Editing a minibinder against a Hymenobacter VbhA domain protein

The target is the antitoxin VbhA domain-containing protein from Hymenobacter.

Target sequence: MAYDTRFGPSAQTPEQRARVLVQMQAAVPRLKTKATAVARQLYARYVAGELSWLDVHEALQATT

Starting minibinder: KKEKKLFKSLKKFLKKAAEDPEYSEETLVDIIQFLYFTMEDEVKKNGDKKYFKKMLKYIKKFIGKHKFSPDIYKKLKDILPEMEEFLEEIEELD

Folding the sequences together gives this model.
């Protein structure tokens, strides 16, 4: 069984992931301003809870 | 410089996130990975490892203070050894 993100008072939700992504983009503006179509799709999957941030990073490295 | 400003912005991001009661431990791991990957990319672009080294020290200090649950520590151990190996490779390029 994978780690259950619903355990505890602050389980990770799509809303939290969306907020984190916005904060990542604020800290590193090129993450948003230079995002390819593939990158934007991967970010959407991160927000949806389908991918971890590690998964997003690995997928972006694979598409070079 | 750009790297110094970026480093400061990333530290501020993690500090604020750690203070946010809505963020889970798994969310903090995502942020830590983001900090690591961002600084790793900067080294690949410019060869200057000064702020990457500073970021690694900051991340290790943060992990030591924050008291993550055992399951999260398992995830972080996988990340931490890789960061140390990467740092050693960068020092050999000097």
């Amino acid at each position: 069984m994978a780690y259950d993100t619903r355990f505890g008072p602050s389980a990770q939700t799509p809303e939290q992931r969306a907020r984190v992504l916005v904060q990542m983009q604020a800290a590193v503006p090129r993450l948003k301003t230079k995002a390819t179509a593939v990158a934007r799709q991967l970010y959407a999957r991160y927000v949806a809870g389908e991918l971890s941030w590690l998964d997003v990073h690995e997928a972006l490295q694979a598409t070079t | 410089k750009k790297e110094k400003k970026l480093f400061k912005s990333l530290k501020k991001f993690l500090k604020k996130a750690a203070e946010d009661p809505e963020y889970s431990e798994e969310t903090l791991v995502d942020i830590i990975q983001f900090l690591y990957f961002t600084m790793e990319d900067e080294v690949k672009k410019n060869g200057d490892k000064k702020y990457f080294k500073k970021m690694l020290k900051y991340i290790k200090k943060f992990i030591g203070k924050h008291k993550f649950s055992p399951d999260i520590y398992k995830k972080l151990k996988d990340i931490l050894p890789e960061m140390e190996e990467f740092l050693e490779e960068i020092e050999e390029l000097d």

Every structure and binding change described here is computed, not measured.

1. The first mutant is E26S + D30Y. Binder E26 grazes target T5 and Q12, while binder D30 hydrogen-bonds to target Q12 and Y46 and rests against Y46 and W53. Predicted affinity falls sharply, so the starting design remains the current lead. S26 finds target F7, but Y30 only brushes Q12. A bulky ring probably cannot replace the small carboxylate's hydrogen bonds, although E26S may contribute.

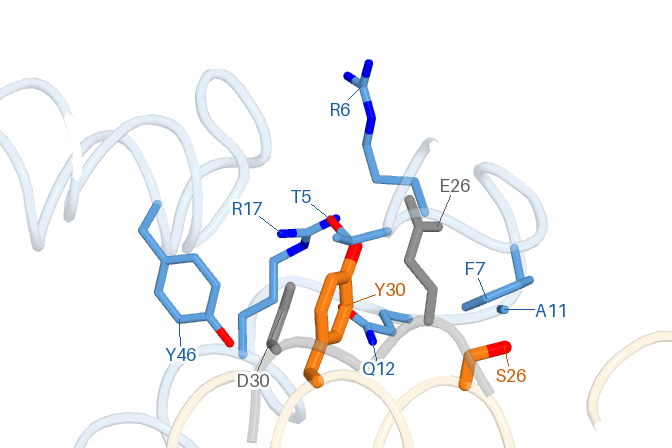
D30Y and E26S near target F7, Q12 and Y46, with old side chains gray, new ones orange and target residues blue. Each close-up shows one of several predicted models, with close polar atoms joined by dashes; the text counts only contacts that most of the models share.

2. Next comes E26Y + F34M + E40L + K45E. Binder F34 nestles among target M24, V28, L31 and W53, E26 and E40 make marginal contacts, and K45 sits near the like-charged target R30. Modelled engagement wanes, and the edits are dropped. Y26 reaches target F7 and A11, while L40 and E45 make no lasting contact. M34 trades target V28 and L31 for V20 and Y46, suggesting that a flexible chain fills this hydrophobic site less well than a ring.

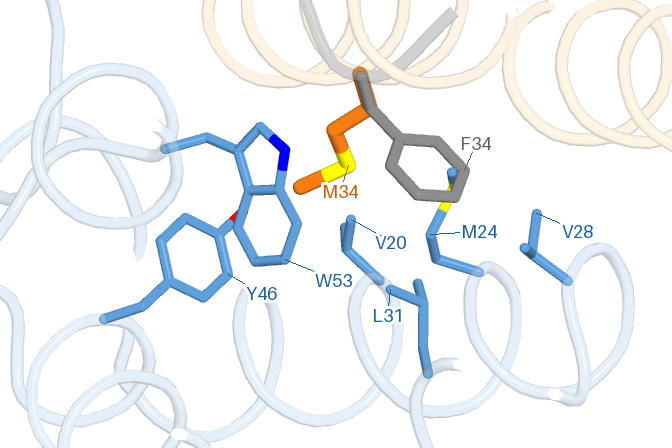
F34M among target V20, M24, V28, L31, Y46 and W53.

3. E26Q + D30N turns two acids into amides, including the one bonded to target Q12 and Y46. Predicted affinity trails that of the current lead, which stays. Q26 lies against target S10, and N30 only skims Q12, M24 and Y46. Since asparagine nearly matches aspartate in size, the lost bonds suggest that position 30 needs the carboxylate itself.

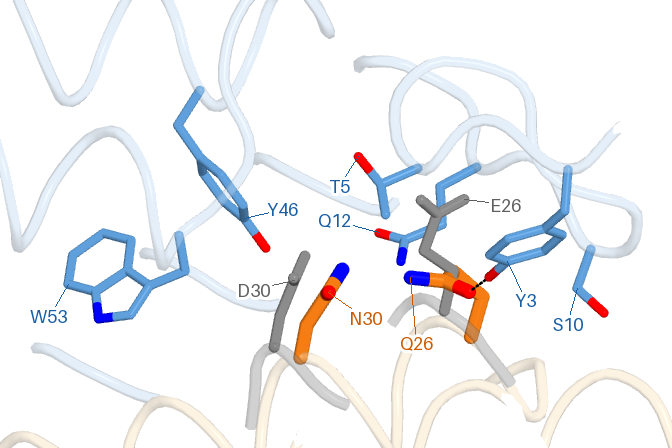
D30N and E26Q near target S10, Q12, Y46 and W53.

4. In F13L + T27D, the phenylalanine being replaced lies on target Q23 and M24, and the threonine hydrogen-bonds to target Q12. The mutant is predicted to bind more tightly and becomes the current lead. L13 lies on target Q23 and A27, and D27 keeps the Q12 bond while adding contact with V20. Binder L6 also reaches target V28, though binder E22 and Y23 lose hydrogen bonds. The smaller leucine may let helix 1 settle differently, but neither edit is tested alone.

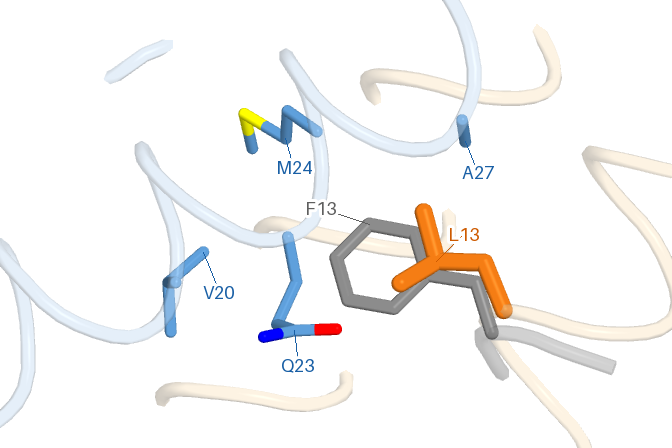
F13L beside target V20, Q23, M24 and A27.

5. L13A + F34M + F37L + D41M alters L13, on target Q23 and A27; F34, in its hydrophobic site; F37, on target W53, L54 and H57; and D41, bonded to target Q61. Together these edits greatly loosen predicted binding and are discarded. A13 loses target A27, M34 again leaves V28 and L31, L37 loses W53, and M41 touches H57 and Q61 without the bond. Removing both aromatic rings probably weakens the center of the interface.

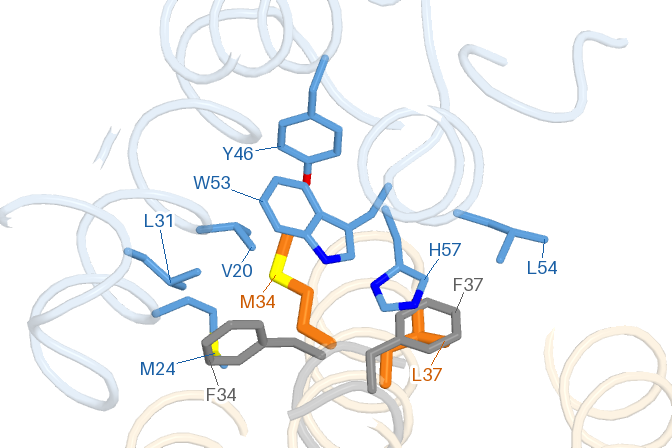
F34M and F37L near target M24, L31, W53, L54 and H57.

6. S9K + E26D changes a serine that grazes target A27 and a glutamate now resting on target Q12. Predicted affinity stays level, and the current lead is kept. K9 and D26 make much the same contacts as their predecessors, which suggests that these peripheral positions tolerate such polar exchanges.

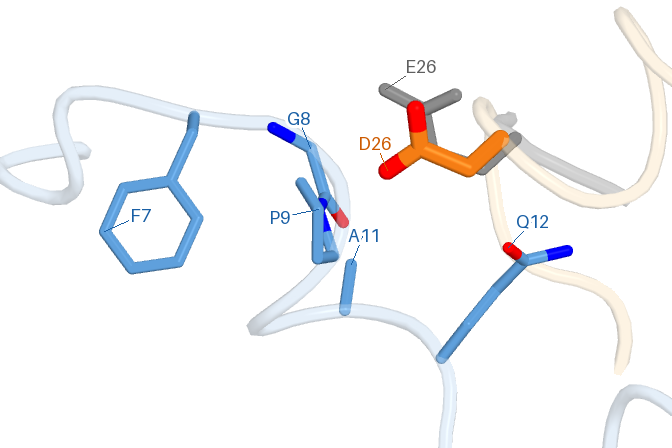
E26D beside target F7, A11 and Q12.

7. The next mutant is L6Y + S9K + Q33Y + K77E. Binder L6 touches target V28, S9 and Q33 lie at the fringe near target A27 and W53/L54 respectively, and K77 has no stable contact. Modelled engagement intensifies, and all four edits enter the current lead. Y6 keeps target V28 and hydrogen-bonds to R30, K9 settles on A27, Y33 covers L54, and E77 stays clear. Binder Y23 also regains its bond to target Q23. Since S9K brought no gain in mutant 6, the tyrosines are the likelier contributors, their rings extending the hydrophobic contact.

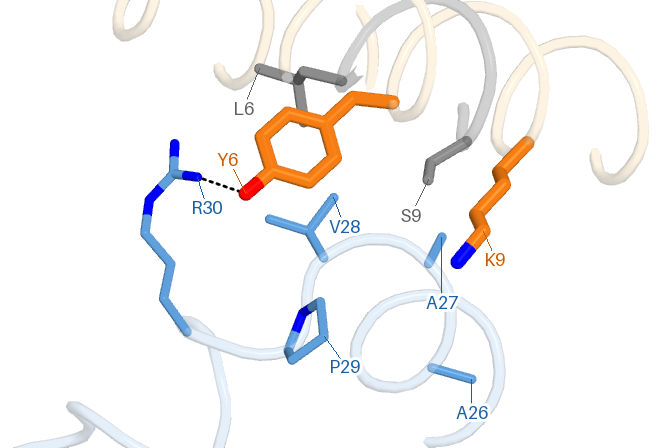
L6Y and S9K near target A27, V28 and R30.

8. L10F + Y23N replaces a leucine on target A27 and a tyrosine that rests on target V20 and bonds to Q23. Predicted affinity falls far short of the current lead's, and neither edit is kept. The binder shifts on the target, with F10 touching A27 and V28 and N23 bonding to R19. Binder D27 and D30 lose their links to target Q16 and R17. Added bulk at position 10, the missing ring at 23, or both may unseat it.

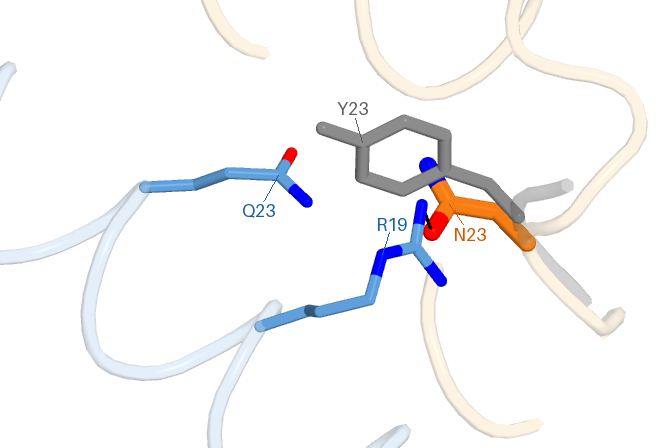
Y23N near target R19 and Q23, with the old binder laid onto the new pose.

9. K45E + E77K reverses the charge beside target R30 and restores the original lysine at a position with no stable contact. The mutant is expected to bind neither more tightly nor more loosely, so the current lead stands. Neither new residue holds on to the target. Relieving the apparent repulsion seems to offer little, perhaps because a flexible lysine can already turn toward solvent.

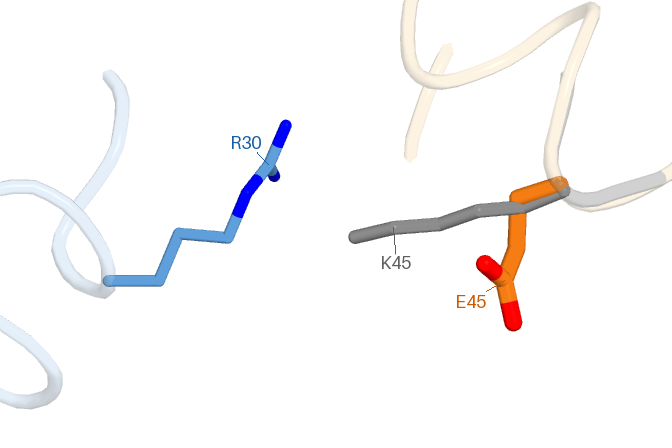
K45E and target R30.

10. Y33L + F34Y + F37Y + S69G changes the three aromatics that cover target M24, V28, L31, W53, L54 and H57, plus a loop serine without stable contacts. The edits loosen predicted binding severely and are set aside. L33 keeps target L54 and G69 stays clear, but Y34 loses target L31 while bonding to the V28 backbone, and Y37 loses L54. Binder Y6 and E42 both release target R30. The added hydroxyls may suit these nonpolar surfaces poorly.

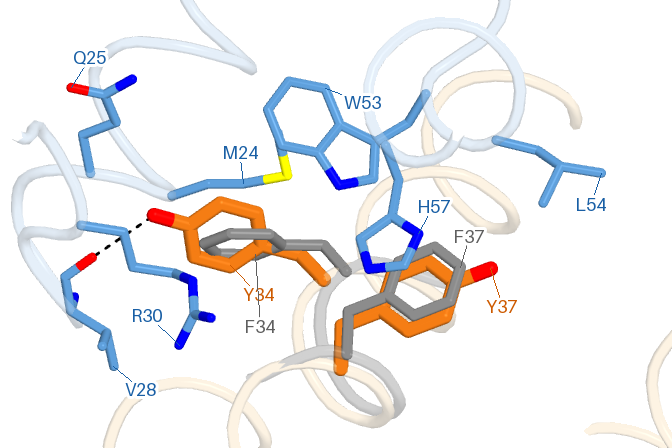
F34Y and F37Y near target M24, V28, R30, W53, L54 and H57.

11. In E25D + I31L + F34Y + E42R, binder E25 starts with no stable contact, I31 skims target V20 and M24, F34 fills its hydrophobic site, and E42 forms a salt bridge with target R30. Predicted affinity drops steeply, and the current lead is unchanged. The mutant cannot be placed reliably on the target, so its contacts are unknown. A hydroxyl at 34 and a positive charge facing target R30 are both plausible liabilities.

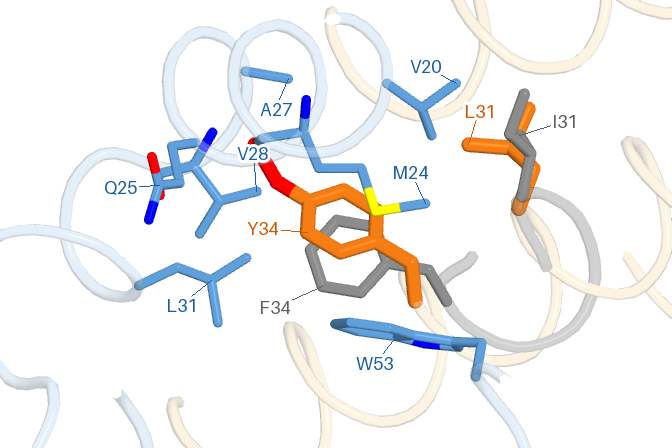
F34Y and I31L near target V20, M24, V28, L31 and W53.

12. L13K + E26L + D27S + F34Y alters F34 together with residues touching target Q23 (L13), Q12 (E26), and Q16 and V20 (D27). Modelled engagement weakens greatly, and the mutant is dropped. K13 bonds to target Q23, L26 lies on T5, S10 and Q12, and S27 bonds to Q12 in place of Q16. Binder D30 loses its salt bridge to target R17. Y34 keeps all the phenylalanine's neighbors, so the cost may lie in burying its hydroxyl or in the disturbed polar network.

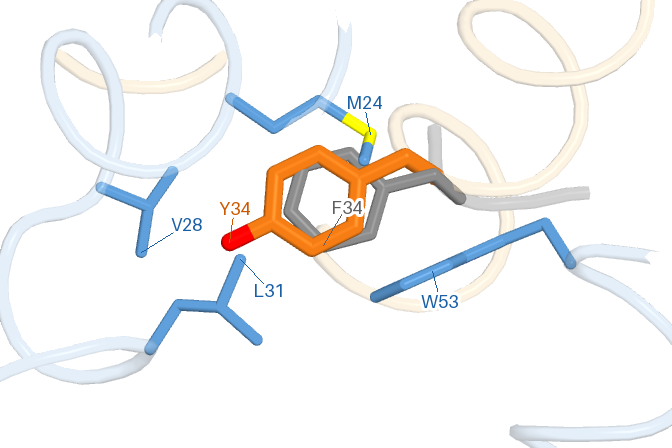
F34Y among target M24, V28, L31 and W53.

13. S24F + F34Y enlarges a loop serine resting on target Q12 and adds a hydroxyl to the ring between target M24, V28, L31 and W53. Predicted affinity lags far behind that of the current lead, which is retained. No dependable bound arrangement emerges. F34Y is common to four heavy predicted losses, making it a strong suspect, but it never appears alone, and F24 could also crowd the loop.

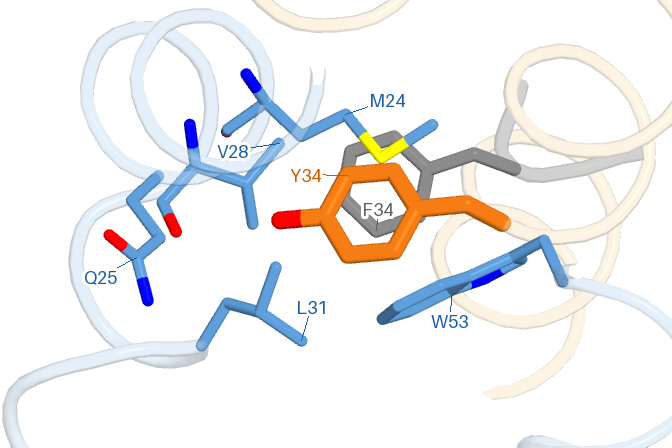
F34Y near target M24, V28, L31 and W53, with the mutant laid onto the earlier design's pose.

14. L10R + D41A replaces the leucine on target A27 and an aspartate now salt-bridged to target R30. The result is likely a much looser binder and is not carried forward. R10 touches target V28 but brings its positive charge near R30, while A41 loses contact. Binder Y6 also lets go of both target residues. Adding a repulsion while removing an attraction probably destabilizes this end of the interface.

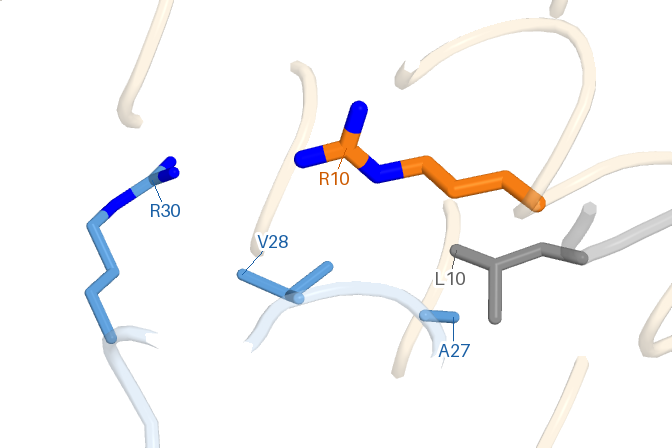
L10R beside target A27, V28 and R30.

15. K9G + E22F + E25R + E26M changes the lysine on target A27 and three glutamates: E22 grazes target Q16 and R19, E26 grazes Q12, and E25 has no stable partner. These edits loosen predicted binding, and the current lead stays. F22 lies on target Q16 and R19, but G9 scarcely reaches A27, M26 loses contact, and R25 approaches the like-charged target R6. That repulsion and a helix-weakening glycine may outweigh the new packing.

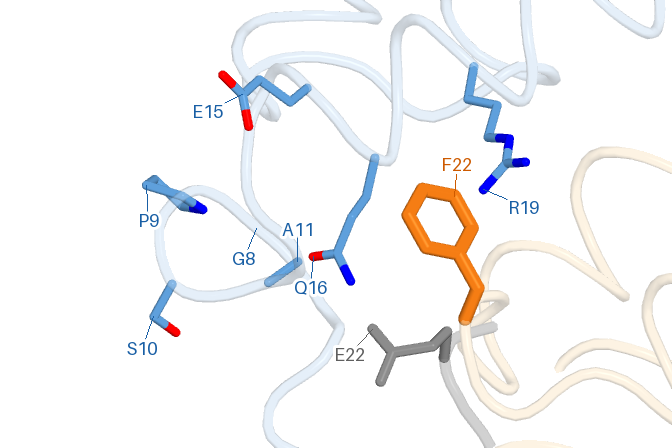
E22F near target A11, E15, Q16 and R19.

16. The next mutant is E26V + D30V + T38Y + E42Q. In the current lead, D30 pairs with target R17 and bonds to Y46 and the W53 backbone, E26 skims target Q12, T38 touches V28, and E42 pairs with R30. Predicted affinity falls sharply, and the edits are discarded. V26 touches target A11 and Q12, V30 touches V20 and W53, Y38 stays on V28, and Q42 only brushes R30. Nonpolar contact apparently cannot make up for the lost salt bridges and hydrogen bonds.

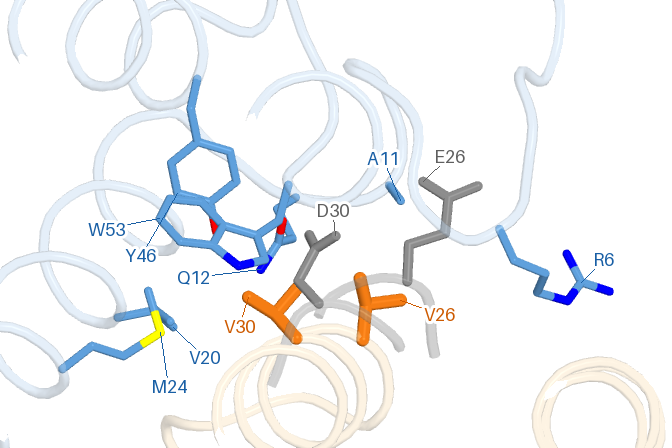
D30V and E26V near target A11, Q12, V20, Y46 and W53.

17. E22D + K45E shortens the acid grazing target Q16 and R19 and reverses the charge near target R30. Modelled engagement persists essentially unchanged, so the current lead is kept. D22 gains a backbone hydrogen bond with target Q16 as binder D27 loses its own bond there, possibly an even exchange. E45 again finds no lasting partner.

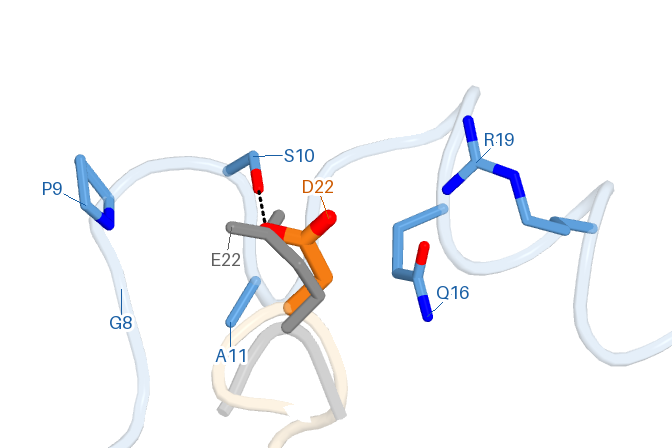
E22D beside target Q16 and R19.

18. E22H + T38D replaces the same loop glutamate and the threonine lying on target V28. Predicted affinity is far below the current lead's, and neither edit is adopted. H22 makes a backbone hydrogen bond with target Q16, and D38 forms a salt bridge with R30 while still touching V28. However, binder Y6 loses target R30, L10 loses A27, and Y23 loses its bond to Q23. A charge against nonpolar V28 may cost more than the salt bridge returns, although E22H could share the blame.

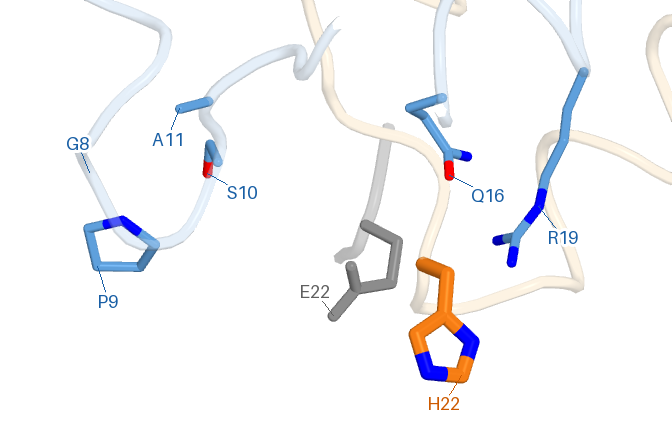
E22H near target A11, Q16 and R19.

The best design overall is mutant 7, which carries L6Y + S9K + F13L + T27D + Q33Y + K77E and is predicted, with a confidently modelled interface, to bind far better than the starting design.

Final sequence: KKEKKYFKKLKKLLKKAAEDPEYSEEDLVDIIYFLYFTMEDEVKKNGDKKYFKKMLKYIKKFIGKHKFSPDIYKKLEDILPEMEEFLEEIEELD

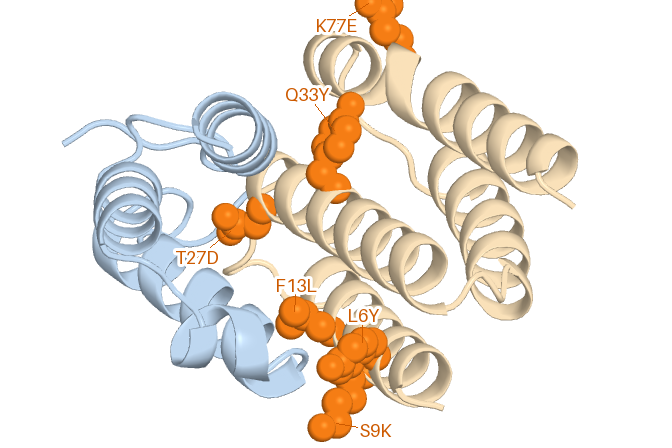
The final complex, with the target pale blue, the binder pale orange and side chains that differ from the start as orange spheres.

Because edits always come in groups, each preference remains an inference. The predictions favor an aromatic center on binder helix 2, with F34 among target M24, V28, L31 and W53, F37 on W53, L54 and H57, and Y33 on L54. Beside it they favor carboxylates: D30 for target R17, Y46 and the W53 backbone, D27 for Q16, and D41 and E42 for R30. Helix 1 does best with Y6 reaching target V28 and R30 and with leucines at 10 and 13 against A27 and Q23, while loop residue Y23 covers target V20 and bonds to Q23.

Binder positions 45 and 77 appear to accept either charge. The predictions disfavor mutants that replace D30 or F34, even with close relatives, as well as those that give up Y23, put an acid at 38, or place arginine at 10 or 42, near target R30.